Engineer: The target is 5-carboxymethyl-2-hydroxymuconate isomerase from Alphaproteobacteria.

Target sequence: MPQADLYVTADQNIPGAEMLAAIEDVIAGFDSGAGACKGRLHVIEVYHHSHVLLRLSMLPKDYRDGDYAKELGKRLAEAIRPCGVSPCAMGVNITFDLVNYTSTPL

Starting nanobody sequence: QWQLVESGGGLVQAGGSLRLSCTASGFTFSNYTFGWYRQTAGNEREWVAFIFTDGLALYADSVKGRFTISRDNAKNTVYLQMNSLKPEDTAVYYCAASEPGSDKDSWGQGTPVTVSS

A model of the two together, with the target as the first chain:
Amino acid sequence: MPQADLYVTADQNIPGAEMLAAIEDVIAGFDSGAGACKGRLHVIEVYHHSHVLLRLSMLPKDYRDGDYAKELGKRLAEAIRPCGVSPCAMGVNITFDLVNYTSTPL
Amino acid sequence: QWQLVESGGGLVQAGGSLRLSCTASGFTFSNYTFGWYRQTAGNEREWVAFIFTDGLALYADSVKGRFTISRDNAKNTVYLQMNSLKPEDTAVYYCAASEPGSDKDSWGQGTPVTVSS
Repeated sequence: MPQADLYVTADQNIPGAEMLAAIEDVIAGFDSGAGACKGRLHVIEVYHHSHVLLRLSMLPKDYRDGDYAKELGKRLAEAIRPCGVSPCAMGVNITFDLVNYTSTPL
Repeated sequence: QWQLVESGGGLVQAGGSLRLSCTASGFTFSNYTFGWYRQTAGNEREWVAFIFTDGLALYADSVKGRFTISRDNAKNTVYLQMNSLKPEDTAVYYCAASEPGSDKDSWGQGTPVTVSS
């Protein structure tokens, strides 16, 4: 149940649903205990620098430390491929903060 | 159904070595990540080591440099090589795996390790 928020400045193109599925595939292939990732795309109309930011929130587990986050972040950065204005910064920020999360199927 | 069976525990003197094995019966072993945990009486299980599907490994600080986790996908087995053992390594050691797309972990029965002075 990781939560993925992908922020993309409007001068970049990204195939939204395909990229969100790719992010989920990277997470699941990296950590079979992660569960289904829910992702969403945010197109940012007001910005100063062209960029892509992935914010990923996960449940804390003992093995999900700084080395874990560094390796997963590297794999996610390799999978995210925007097309558009250069230069464009790419950032991945992973936090283990989903401690008070409720999920209910509808 | 997944089953995990640990083996290789026993009594060893401080400074000695042991190799633990965790054999999985189930399919698609290569898609699973695995961890070793240990537990002393009256305490919560403590994470020891974690291995990714591609063989990359992470360790708790207390065991770095002494323990090595590895996997053999052909044998559906995860190993924990424990070197330079200390009395504080005395515990029941458990192997765990998570089913892809699930929060649930599967656990083995545990294998006891005793390190004497």

Analyst: Every structure and every verdict on binding here is predicted, not measured.

Engineer: Numbering each chain sequentially, the first round changes the binder's CDR1, CDR2 and CDR3 with T33N/T53K/D103P. What happens?

Analyst: The modelled interface deteriorates. Binder T33 originally hydrogen-bonds to target S32, T53 bonds to the backbone of target G29, and D103 grazes target M1. The variant cannot be placed reliably, and no single change can be blamed.

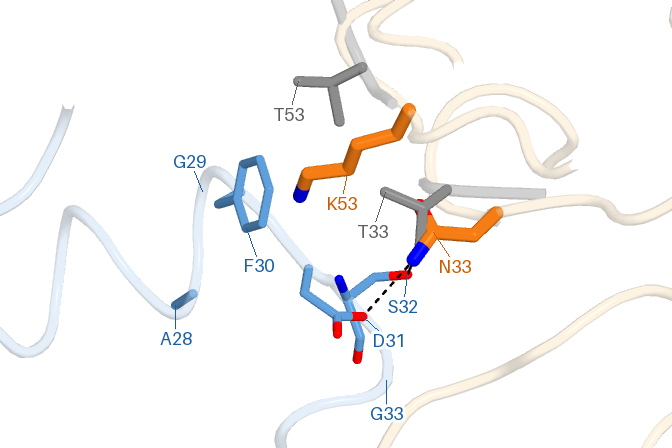
T33N and T53K beside target G29, D31 and S32, with old side chains gray, new ones orange and target residues blue. Throughout, dashed lines are the polar contacts of just the one model drawn; the text follows the consensus of the predictions, so the two can differ.

Engineer: Back on the starting design, what about T33D?

Analyst: It is predicted to be neutral, so T33 stays. Aspartate still hydrogen-bonds to the side chain and backbone of target S32, but brings a negative charge near target D31. Those bonds, plus new packing of binder L56 against target F30, may offset the repulsion.

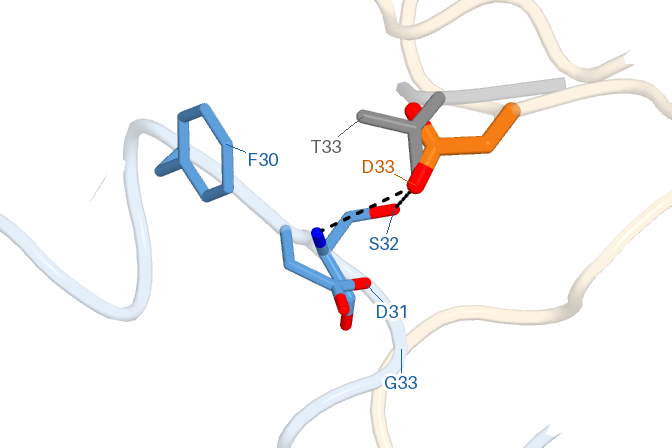
T33D next to target D31 and S32.

Engineer: How does L58V in CDR2 fare?

Analyst: It is expected to reduce affinity. Leucine lies against target D67 and Y68, while the valine variant has no dependable pose. Being a carbon shorter, valine may fail to reach that helix.

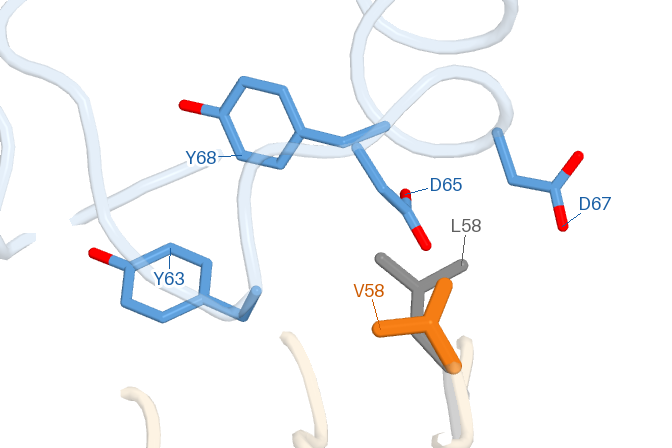
L58V with target Y63, D65, D67 and Y68.

Engineer: And F50L, also in CDR2?

Analyst: The calculation disfavors it. Binder F50 rests against target Y63, and leucine may replace that aromatic contact poorly in this setting, although its own placement is too uncertain to tell.

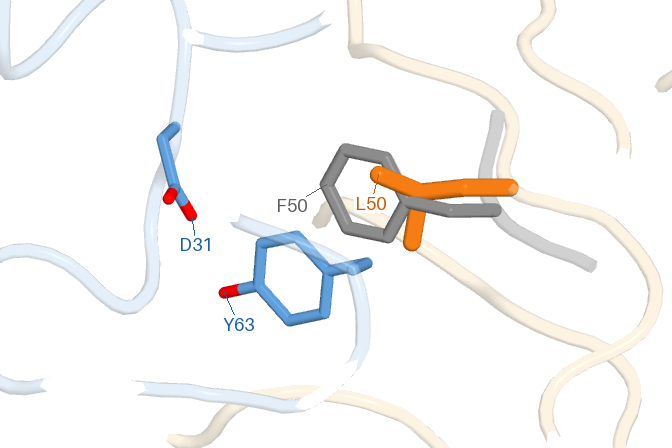
F50L near target D31 and Y63.

Engineer: What does S102R do in CDR3?

Analyst: It is predicted to be deleterious. Serine only brushes target G33 and G35, and the arginine variant yields no trustworthy arrangement, so the contacts leave the cause open.

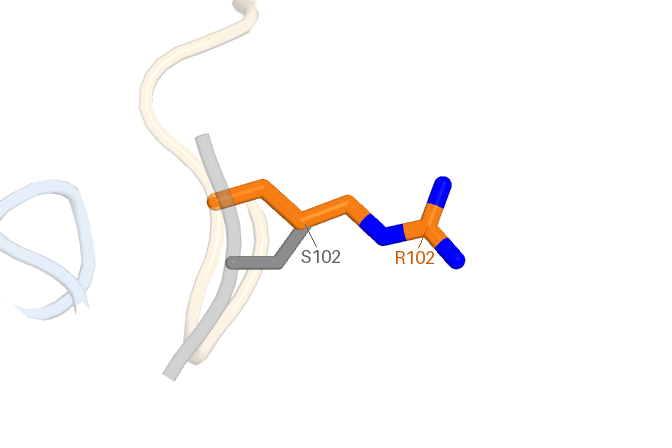
S102R, with no target residue near enough to be drawn.

Engineer: Still on the starting design, what about F52I in CDR2?

Analyst: The modelled interface improves, making this the running best. Phenylalanine contacts target F30 and Y68, whereas isoleucine keeps only F30. Meanwhile, binder framework residue K64 gains a salt bridge to target D67, so the smaller side chain may let the binder settle differently.

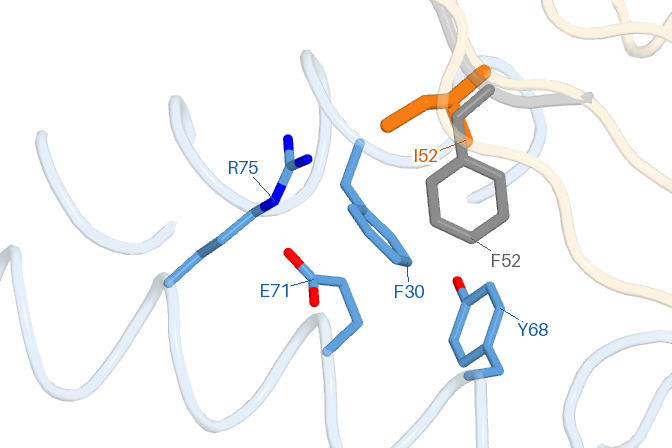
F52I among target F30, Y68, E71 and R75.

Engineer: With I52 carried forward, how does T33S compare?

Analyst: Predicted affinity is about the same, and threonine is kept. Serine gives up packing against target D31 but hydrogen-bonds to target S32 and the backbone of F30. Together with T33D, this suggests that polar bonding matters more here than threonine's methyl group.

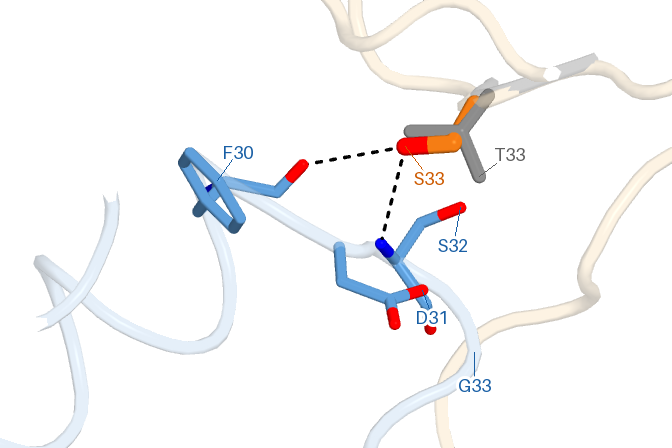
T33S beside target F30, D31 and S32.

Engineer: The next round combines F50R/D54S/L56E in CDR2. What is the result?

Analyst: It is strongly disfavored by the calculation. In the running best, F50 contacts target Y63, D54 forms a salt bridge with target R75, and L56 lies against target F30 and E71. No reliable pose emerges for the variant. Removing the bridging charge and putting charges at packing positions could both hurt, especially with glutamate near target E71, but their effects cannot be separated.

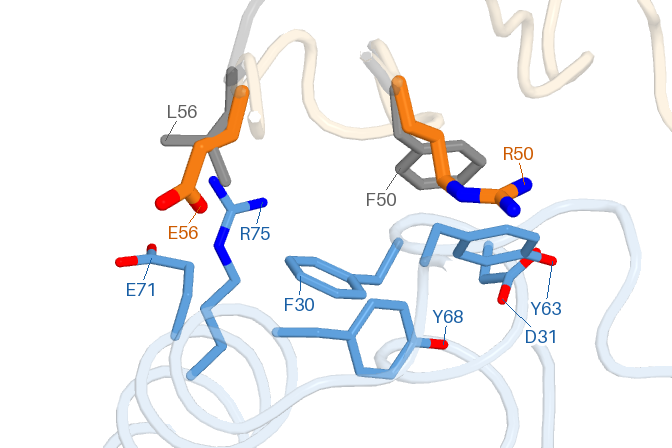
F50R and L56E, overlaid on the earlier design's pose, with target F30, Y63, E71 and R75.

Engineer: What about L56F alone?

Analyst: This is expected to enhance affinity, and it joins I52 in the running best. Both side chains contact target F30 and E71. The partners being the same, the broader aromatic ring probably covers them more fully.

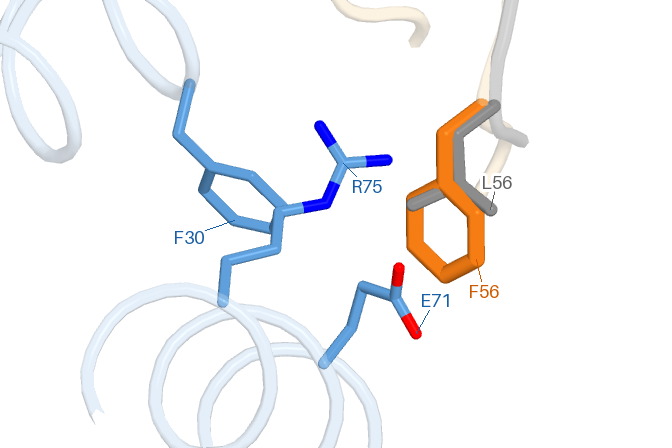
L56F against target F30, E71 and R75.

Engineer: With F56 in place, what does the reversal I52F do?

Analyst: The modelled interface deteriorates sharply, so I52 stays. Isoleucine touches only target F30, while phenylalanine also reaches D31, Y63 and Y68. Binder G101 gains a backbone hydrogen bond with target S32, and binder T33 loses its packing against target D31. These contacts do not explain so large a drop, but they show that touching more residues need not mean a better fit.

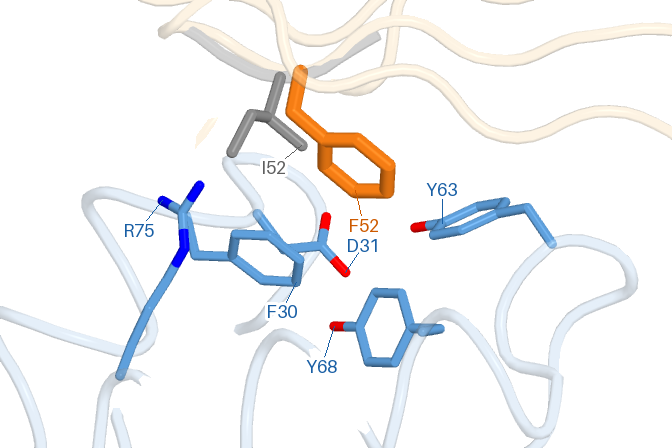
I52F among target F30, D31, Y63 and Y68.

Engineer: And the CDR2 combination F50V/I52F/T53I?

Analyst: The calculation strongly favors it, and it becomes the running best. V50 keeps the contact with target Y63, and F52 again reaches target F30, D31, Y63 and Y68. Where T53 hydrogen-bonds to the backbone of target G29, I53 lies along target G29 through S32 and makes a backbone-to-backbone hydrogen bond with F30. Binder Y32 now contacts target S32, binder T33 trades packing for a hydrogen bond to target D31, and binder S98 bonds to target K61.

Since I52F alone is disfavored, the gain appears to depend on V50, I53 or both. This round cannot divide the credit.

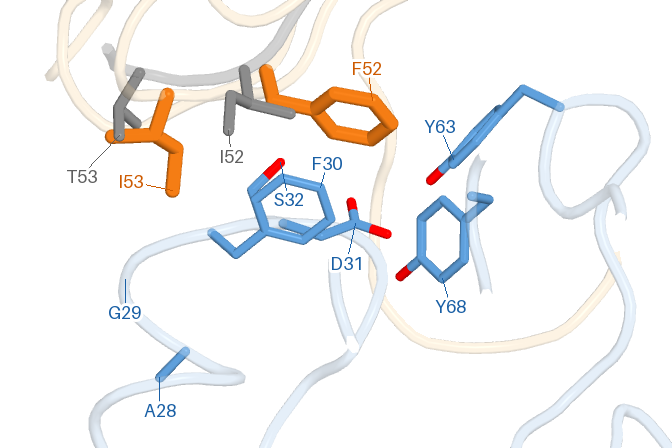
T53I and I52F with target G29, F30, D31, S32, Y63 and Y68.

Engineer: Building on that design, how does G101A in CDR3 fare?

Analyst: It is predicted to be neutral and is not kept. Glycine lightly touches target M1, G33, L59 and K61, and alanine only M1. Target K61 loses its hydrogen bond with binder S98 and its salt bridge with binder D105, but gains a bond to the backbone of binder P100. Binder S102 also leaves target L59. The loop seems able to rearrange at little cost.

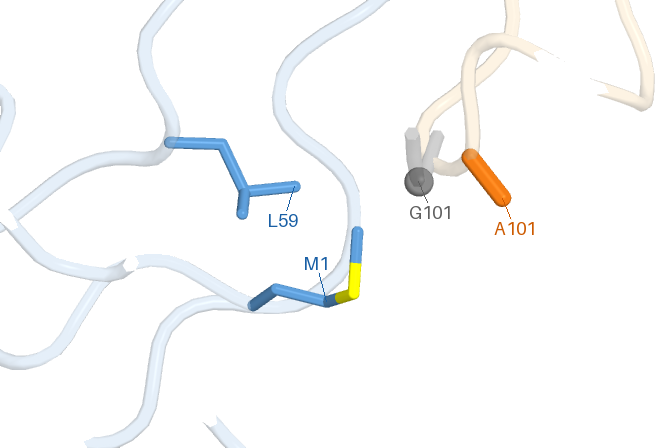
G101A near target M1 and L59.

Engineer: What happens with I53V in CDR2?

Analyst: It is expected to reduce affinity greatly. Valine keeps the contacts with target G29 and F30, including the backbone bond, but no longer reaches D31 or S32. Binder P100 replaces Y32 against target S32, and binder S98 loses its bonds to target K61 and Y63. Isoleucine's extra carbon seems to help seat the neighboring loops as well.

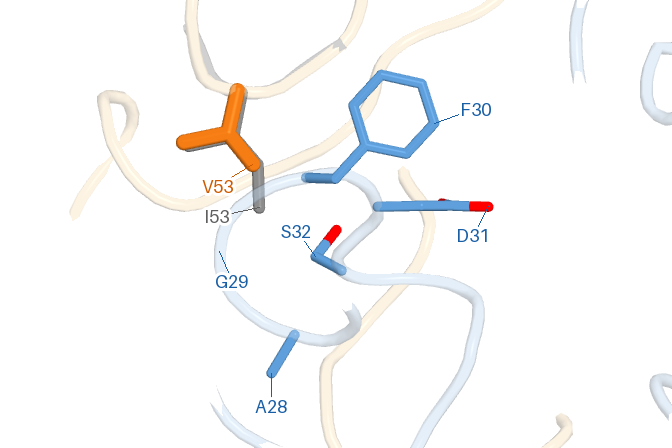
I53V along target G29, F30, D31 and S32.

Engineer: Keeping I53, what about the reversal F56L?

Analyst: The change is predicted to be strongly deleterious. Leucine still meets target F30 and E71, though binder S102 loses contact with target L59. The ring is now preferred in two backgrounds, which supports the idea that it fills this surface better, and F56 stays.

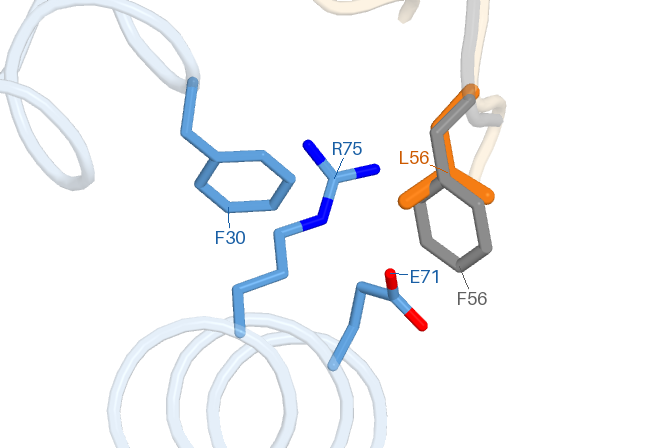
F56L beside target F30, E71 and R75.

Engineer: How does E99K, a charge reversal in CDR3, compare?

Analyst: The modelled interface is essentially unchanged, so E99 remains. Either residue hydrogen-bonds to target K61 through its own backbone, which probably explains why the side chain's charge matters so little.

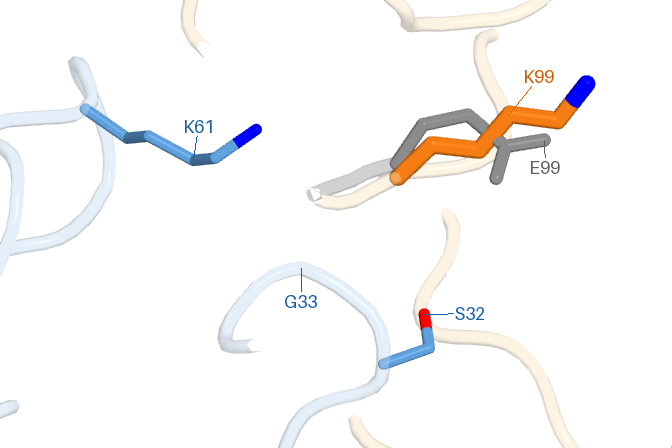
E99K with target S32, G33 and K61.

Engineer: And I53K in CDR2?

Analyst: It is heavily disfavored by the calculation. Lysine only skims target G29 and F30, losing isoleucine's close packing and backbone bond. As with valine, binder P100 replaces Y32 against target S32, and binder S98 loses its bonds to target K61 and Y63. A flexible, charged chain seems a poor substitute for a branched, nonpolar one here.

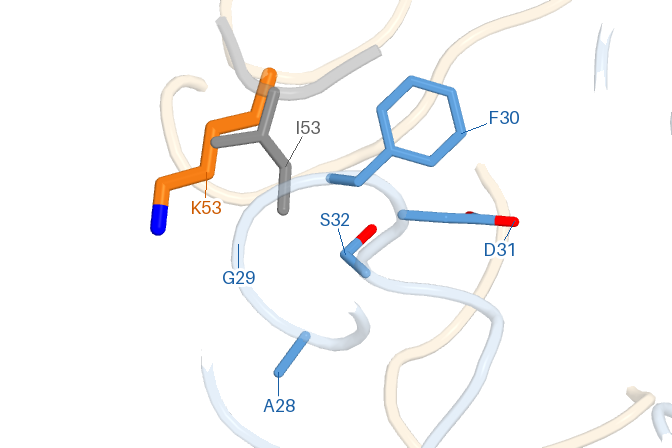
I53K along target G29, F30, D31 and S32.

Engineer: Which design is best overall?

Analyst: The one from round eleven, which differs from the start by F50V/T53I/L56F. Its interface is confidently modelled and predicted to be far better than the starting one.

Final sequence: QWQLVESGGGLVQAGGSLRLSCTASGFTFSNYTFGWYRQTAGNEREWVAVIFIDGFALYADSVKGRFTISRDNAKNTVYLQMNSLKPEDTAVYYCAASEPGSDKDSWGQGTPVTVSS

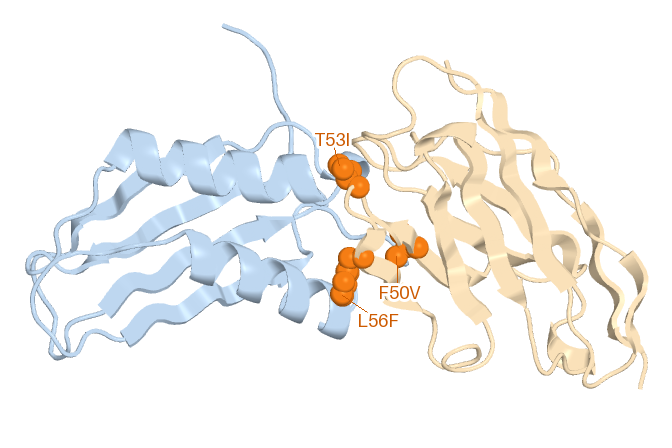
The whole final complex, with the target pale blue, the binder pale orange and side chains that differ from the start as orange spheres.

Engineer: What does this target want from a binder?

Analyst: The predictions favor a largely nonpolar CDR2 face against target F30, Y63 and Y68. The clearest preferences are isoleucine at binder position 53, along target G29 through S32, and phenylalanine at 56, over target F30 and E71. Leucine is preferred to valine at 58. Positions 50 and 52 are best judged with their neighbors: F52 belongs to the best design alongside V50 and I53, but loses to isoleucine alongside F50 and T53.

Around that core, the favored design has a small polar residue at 33 bonding to target S32, and framework W47 against target D62 and Y63. Binder D54, K64 and D105 form salt bridges with target R75, D67 and K61, respectively, though none is tested alone. CDR3 tolerates E99K and G101A. The predictions argue against shortening or charging I53, returning F56 to leucine, placing arginine at 102, or combining charges at 50 and 56 with the loss of D54.